Designing an antibody against CcmA

The starting design is an antibody Fv that sits on a patch of CcmA, a cell shape determination protein from Sphingomonas. The patch consists mostly of loops rich in glycine and isoleucine. All structures and binding outcomes here are computed predictions, not laboratory measurements.

Target sequence: MENIAGIINESVVVDHDTDLGGIVNGNVTVNPGCLLRLGGIVGGDVILQPGARLHMTGILNGRVVHV

Starting design: VH: QVQLVQSGAEVKKPGSSVKVSCKASGGSFSVYIYGWVRQAPGQGLEWVGSVIPIVDARNYARKFQGRVTITADKSSNIAYMELTSLRFEDTAVYYCARVEFDYFDYDSPLYGYAFSVWGQGTTVTVSS VL: QSALTQPPSASGSPGQSVTISCTGTYNDIGDENYVSWYQQHAGKVPKLMIFEVNKRPSGVPDRFSGSKSGNTASLTVSGLQAEDEADYYCSSYIPEKKIVVFGGGTKLTVL

Backbone model:
């Protein structure tokens, strides 16, 4: 499980199961088979590739997009 | 010590608009969530909406959608709530409140969206 | 849209325990929904008592505790004191709807 903290002012690609506790002012793409636990804030969309999963307790400003 | 200081009481006619301000002391204004919670006389707390300045996110309770605009001015550290087409039932105390952020907490950095700091409230009276 | 259901009133004698319930649908109070509790004395601003279901902010006495089971959150006030007489509100954050909902409030009376 990787951890993302702080403020990121660009879009992010999640390559491993990840806890996101920071702020992403952009989109988050979750690669195939990876889990994103969103406890922080995403300003754009969360893009779920095949087999990707999202557990959301934080804030998503955009939409969940299934590819 | 963080404080939220709100603008003064307003008396408005039905059909008009009101804009309430909420000035935050201290730094790091843009990374917090500023919510608006109202309380009509003798009634409970009701969430109106929130703004997150750093991502320019705004979310409103369904009943206020289309009548409320919540904004933030990062240069002045002021959050605003504007409510239009005022009705008698909009008579209430309007609180601004802040959700804390701890980006060291990877599981729950937002304290479960808990409003830990509250302004003094702004009374809005809608009367003809 | 969704209101959380609280009993309108609760009471207890000094030194006893009182539990206030807060019930929602699964979508309002489920496994991934955090619940907070607020105390409001008459004429005062609300004060955060419990966050993340069962955590206390600094300065809140440990006789205030929270829990969640099924679709119901609970606030328990043990060792009841006269100053605990106030209104109590639960709230839930619902990430999928991007909203916060409050319960209707419970007036706690200390007999």
């Amino acid at each position: 499980m990787e951890n993302i903290a702080g403020i990121i002012n660009e879009s992010v690609v999640v390559d491993h199961d990840t806890d996101l506790g920071g702020i992403v002012n952009g989109n988050v793409t979750v690669n195939p088979g990876c889990l994103l636990r969103l406890g922080g804030i995403v300003g754009g969309d969360v893009i779920l590739q095949p087999g990707a999963r999202l557990h959301m307790t934080g804030i998503l400003n955009g939409r969940v997009v299934h590819v | 010590q963080v404080q939220l200081v709100q603008s003064g009481a307003e008396v408005k006619k039905p059909g008009s608009s009101v804009k309430v301000s909420c000035k935050a002391s201290g730094g790091s204004f843009s990374v917090y969530i500023y919510g608006w919670v109202r309380q009509a006389p003798g009634q409970g707390l009701e969430w109106v909406g929130s703004v997150i300045p750093i991502v320019d996110a705004r979310n409103y309770a369904r009943k206020f959608q289309g009548r409320v605009t919540i904004t933030a001015d990062k240069s002045s550290n002021i959050a605003y709530m504007e409510l239009t087409s005022l009705r008698f039932e909009d008579t209430a105390v309007y609180y601004c409140a802040r959700v804390e952020f701890d980006y060291f907490d990877y599981d729950s950095p937002l304290y479960g969206y808990a409003f830990s700091v509250w302004g003094q409230g702004t009374t809005v009276t809608v009367s003809s | 849209q969704s209101a959380l259901t609280q009993p309108p009133s609760a009471s207890g004698s000094p030194g006893q325990s009182v539990t206030i319930s807060c019930t929602g649908t699964y979508n309002d109070i489920g496994d991934e929904n955090y619940v907070s509790w607020y105390q409001q004395h008459a004429g005062k601003v609300p004060k955060l008592m419990i966050f993340e279901v069962n955590k206390r902010p600094s300065g809140v006495p440990d006789r205030f505790s929270g829990s969640k089971s099924g679709n119901t959150a609970s606030l328990t006030v043990s060792g009841l004191q006269a100053e605990d007489e106030a209104d109590y509100y639960c709230s839930s954050y619902i990430p999928e709807k991007k909203i916060v909902v409050f319960g209707g409030g419970t007036k706690l009376t200390v007999l």

Numbering is sequential along each chain. Heavy-chain loops cover target I7, I23, I41 and I59, while the light chain lies along target residues H55 to G62. Each mutant is made from and compared with the current lead, initially this design.

What happens with heavy-chain I52->G / light-chain P95->L?

Result: The pair is predicted to be severely damaging. In the lead, heavy-chain I52 rests against target I59, and light-chain P95 against target M56 and T57. The mutant cannot be placed reliably, so a cavity left by glycine or a loop loosened without proline are only possible causes.

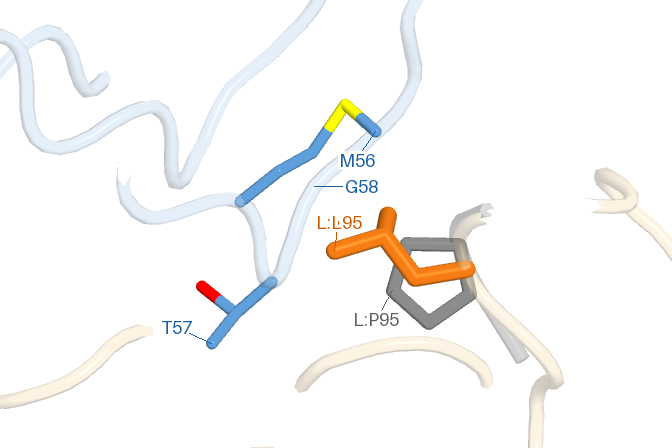
Light-chain P95->L is overlaid on the starting pose near target M56, T57 and G58, with the old side chain gray, the new one orange and the target blue. Dashes in these pictures mark polar contacts in a single prediction; only those that persist from model to model count as bonds in the text.

How does heavy-chain V55->E / L110->M fare?

Result: Severe damage is predicted, with no dependable binding position. Heavy-chain V55 originally meets target I41 and G43, and L110 meets target I41 and I59. Burying a charge there may be costly, though the methionine could also contribute.

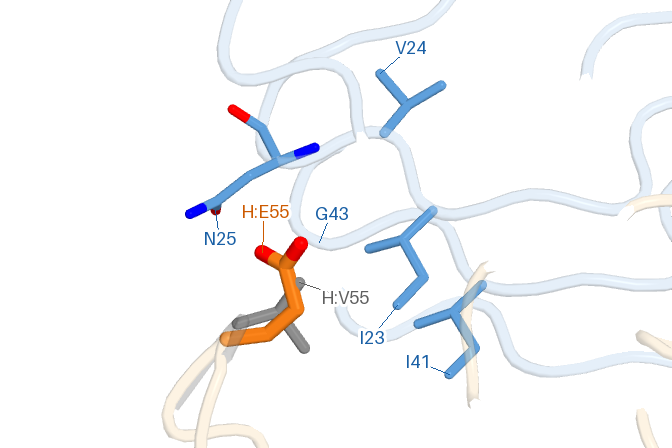
Heavy-chain V55->E is overlaid on the starting pose beside target I23, N25, I41 and G43.

What about heavy-chain I52->F / light-chain P95->S?

Result: This too is predicted to be highly damaging, and the mutant's placement is uncertain. Phenylalanine may crowd target I59, while serine may fit target M56 and T57 less snugly than proline's ring.

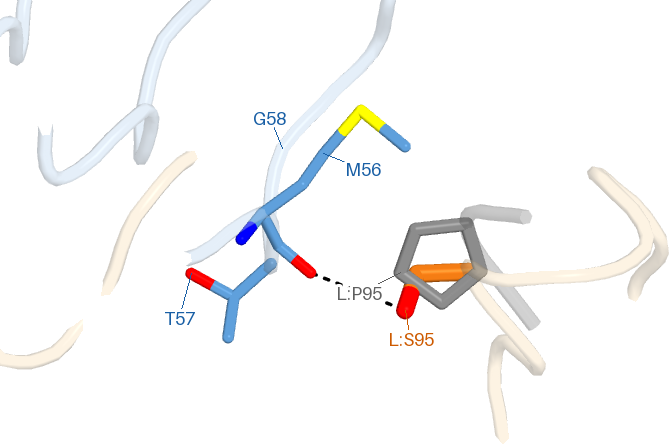
Light-chain P95->S appears with target M56, T57 and G58.

What follows from heavy-chain I54->T / light-chain Y93->I?

Result: The mutant is predicted to be damaging. Threonine keeps target I23 but loses I7 and a backbone hydrogen bond to N25. The light-chain isoleucine loses tyrosine's packing against target G58 and I59 and its hydrogen bond to the G58 backbone. Both replacements may be too short.

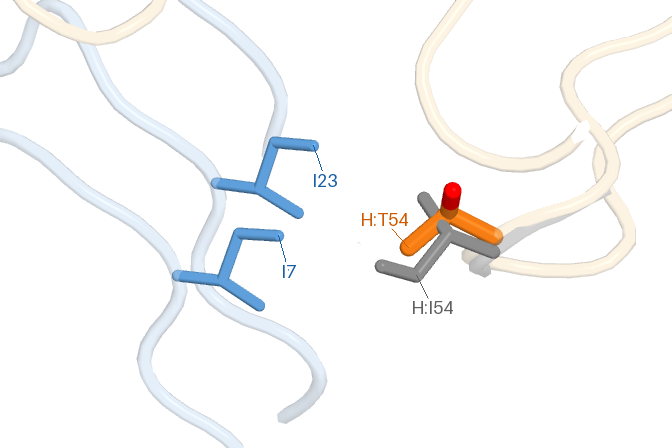
Heavy-chain I54->T is shown beside target I7 and I23.

Where does heavy-chain I52->E / light-chain Y34->D leave the design?

Result: The predicted effect is severely damaging, and no trustworthy pose emerges. The original residues touch target I59 and T57, respectively. Carboxylates are costly to remove from water and probably suit this uncharged surface poorly.

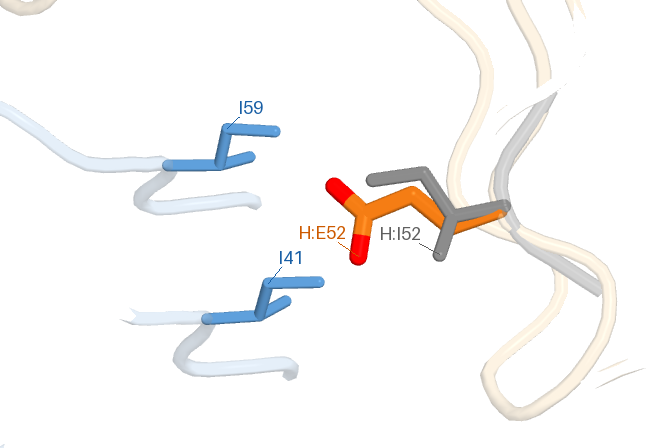
Heavy-chain I52->E is overlaid on the starting pose near target I41 and I59.

What does heavy-chain A57->M / Y103->P do?

Result: It is predicted to be advantageous and becomes the current lead. Alanine touches only target N61, whereas the longer methionine also reaches I59 and L60. Proline keeps tyrosine's contact with target G6, adds I7 and forms a backbone-to-backbone hydrogen bond with G6, perhaps by shaping the loop. Either mutation could supply the gain.

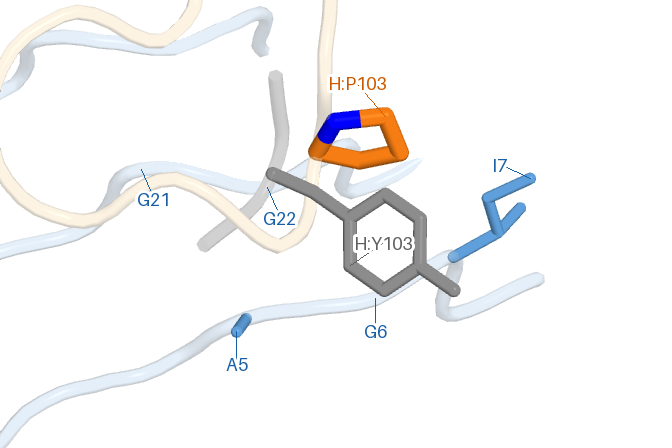
Heavy-chain Y103->P appears beside target A5, G6 and I7.

How does heavy-chain M57->P / P103->L compare?

Result: The prediction is that it is damaging. Proline at heavy-chain 57 gives up target I59, L60 and N61. Leucine retains the backbone bond to target G6 and adds I23, so losing methionine is the likelier cause.

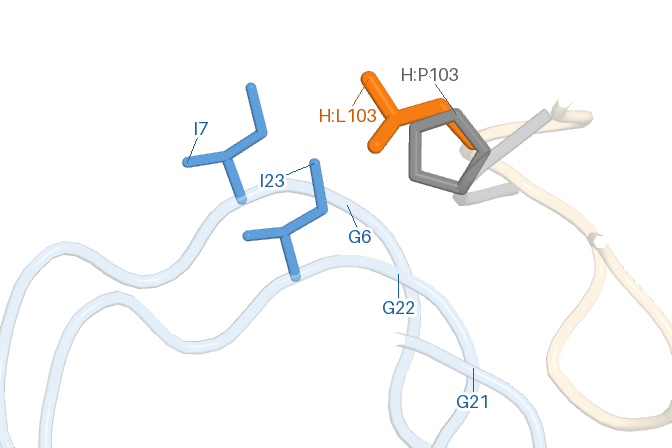
Heavy-chain P103->L is shown with target G6, I7 and I23.

What comes of heavy-chain V55->W / light-chain E32->A?

Result: Together they are predicted to be damaging. Tryptophan keeps target I41 and gains I23 and a hydrogen bond to N25, but loses G43 and a backbone bond to N61. Neighbouring heavy-chain I54 loses its packing, which suggests crowding. Alanine only grazes target H55 and M56 and lacks glutamate's bond to the M56 backbone.

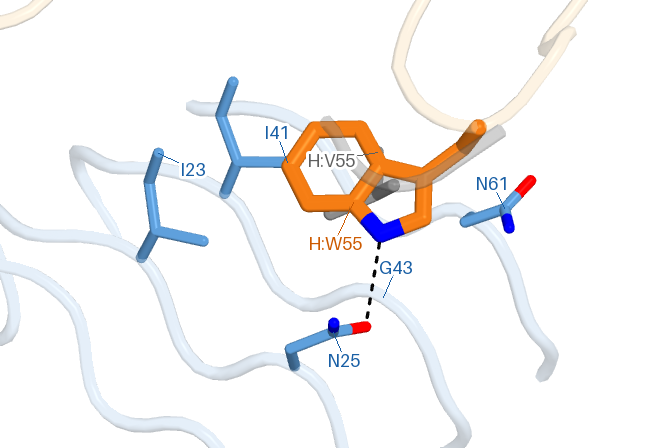
Heavy-chain V55->W sits among target I23, N25, I41, G43 and N61.

And heavy-chain F101->L / light-chain Y93->M?

Result: This combination is predicted to be damaging. Leucine preserves contact with target I23 and I41. Methionine keeps target I59 but loses both packing and the hydrogen bond at G58, making the missing tyrosine a plausible explanation.

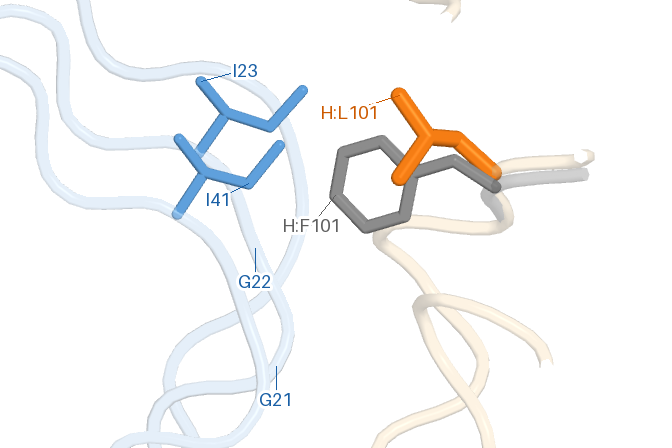
Heavy-chain F101->L appears near target I23 and I41.

What is the effect of heavy-chain D56->S / light-chain K98->R?

Result: A damaging effect is predicted. Serine, like aspartate, hardly reaches target N61. Arginine keeps lysine's bonds to the target backbone at N61 and G62 and adds L60, while heavy-chain M57 loses target L60. These contacts do not clearly explain the decline.

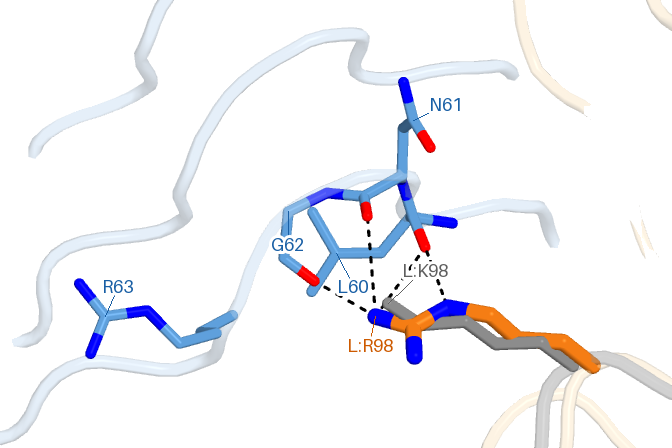
Light-chain K98->R is shown beside target L60, N61, G62 and R63.

How does heavy-chain F101->Y / D105->N turn out?

Result: It is predicted to be tolerated, scarcely differing from the lead, which stays. Tyrosine keeps target I23 and I41 and adds hydrogen bonds to the G21 and G22 backbone, which may merely replace bonds to water. Neither residue at heavy-chain 105 makes lasting contact.

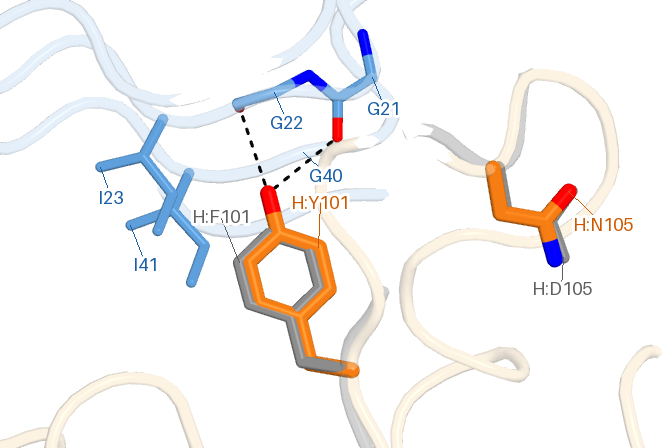
Heavy-chain F101->Y / D105->N appears with target G21, G22, I23 and I41.

What happens with heavy-chain L110->H / Y111->P?

Result: The pair is predicted to be advantageous and is carried forward. Leucine covers target G40, I41, G58 and I59, while histidine touches only G39. Proline, replacing a tyrosine with no stable contact, takes over target G40, I41 and I59. The loop seems to shift its packing along by one residue, so the mutations may depend on each other.

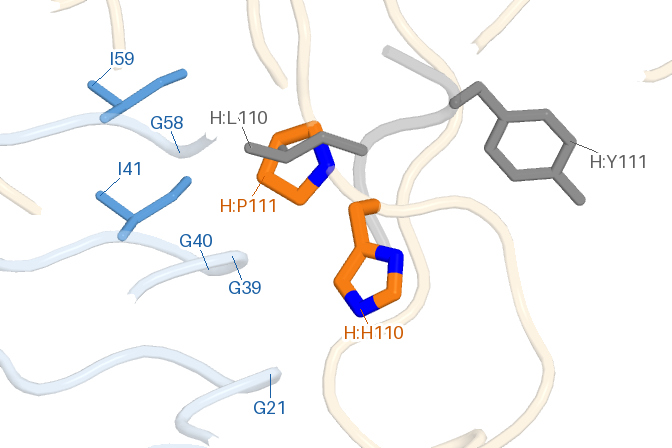
Heavy-chain L110->H / Y111->P is shown near target G39, G40, I41 and I59.

What about heavy-chain M57->H / F101->H?

Result: The two histidines are predicted to be damaging. The first keeps target I59 and N61 and hydrogen-bonds to N61, but loses L60. The second trades target I23 and I41 for a bond to the G21 backbone. The polar gains apparently fail to repay the lost hydrophobic packing.

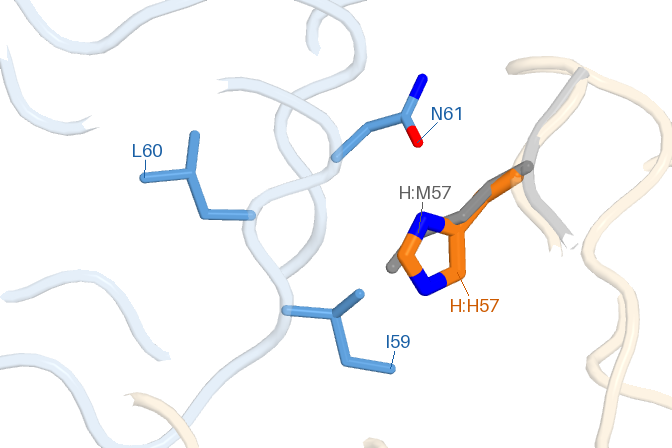
Heavy-chain M57->H appears beside target I59, L60 and N61.

How does heavy-chain F101->Y / F104->N fare?

Result: The mutant is predicted to be tolerated, with no clear change, so the lead is retained. Tyrosine again keeps its packing and bonds to target G21 and G22. Asparagine loses target I7 and only brushes G6. Either heavy-chain F104 matters little, or a gain and a loss cancel.

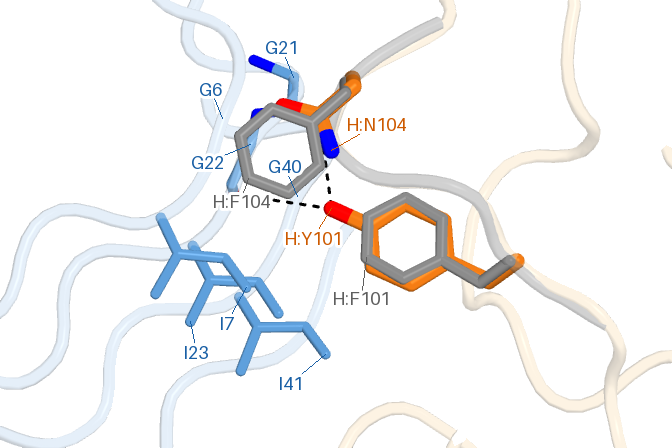
Heavy-chain F101->Y / F104->N is shown with target G6, I7, G21, G22 and I23.

What follows from heavy-chain F104->I / light-chain Y93->L?

Result: These mutations are predicted to be damaging. Isoleucine loses close packing against target G6 and I7. Leucine loses target I59 and the G58 hydrogen bond, and light-chain E32 lets go of target M56. Since the previous mutant tolerates losing heavy-chain F104, suspicion falls on the light-chain mutation.

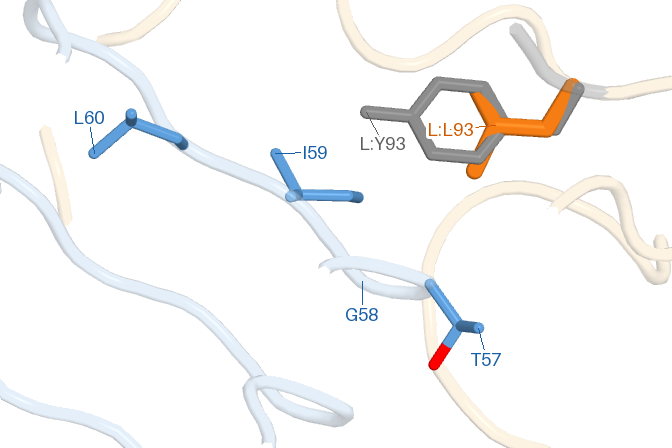
Light-chain Y93->L appears near target T57, G58 and I59.

What does heavy-chain I52->V / V99->Q do?

Result: It is predicted to be advantageous and takes over as the lead. The shorter valine only skims target I41 and I59, where isoleucine packs, and heavy-chain 99 has no persistent target contact before or after. Meanwhile heavy-chain I33, P103 and P111 gain target I59, G22 and G39, respectively, as heavy-chain V55 and H110 lose target N25 and G39. The loops may settle differently, but the contacts leave the cause open.

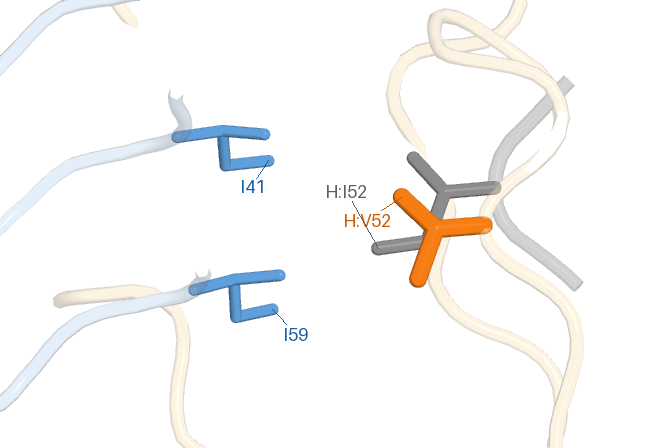
Heavy-chain I52->V is shown beside target I41 and I59.

This lead is the best design overall, with a large predicted advantage over the start. It carries heavy-chain I52->V / A57->M / V99->Q / Y103->P / L110->H / Y111->P and an unchanged light chain.

Final design: VH: QVQLVQSGAEVKKPGSSVKVSCKASGGSFSVYIYGWVRQAPGQGLEWVGSVVPIVDMRNYARKFQGRVTITADKSSNIAYMELTSLRFEDTAVYYCARQEFDPFDYDSPHPGYAFSVWGQGTTVTVSS VL: QSALTQPPSASGSPGQSVTISCTGTYNDIGDENYVSWYQQHAGKVPKLMIFEVNKRPSGVPDRFSGSKSGNTASLTVSGLQAEDEADYYCSSYIPEKKIVVFGGGTKLTVL

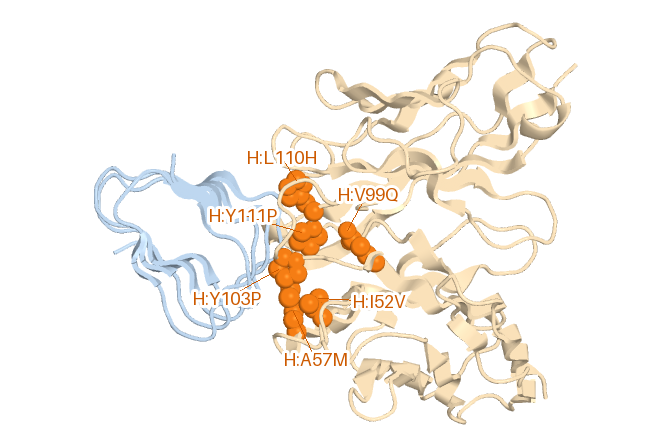
The whole final complex shows the target in pale blue, the binder in pale orange and the side chains that differ from the start as orange spheres.

The predictions favor a binder that covers this target's isoleucines with well-fitted nonpolar side chains and hydrogen-bonds to its exposed backbone. On the heavy chain, that means compact I54 and V55 over target I23 and I41, phenylalanine or tyrosine at 101, and a flexible M57 spanning target I59 to N61. Heavy-chain prolines at 103 and 111, each introduced with a partner mutation, fit against the glycine-rich loops. On the light chain, the predictions favor keeping E32, Y93 and K98 for their bonds to the target backbone, with Y34 and P95 against target T57.

Because the mutations come in pairs, individual warnings are inferences. The predictions disfavor acidic residues against the hydrophobic patch, glycine or phenylalanine at heavy-chain 52, tryptophan at heavy-chain 55, aliphatic replacements for light-chain Y93, and trading the packing at heavy-chain 57 and 101 for hydrogen bonds.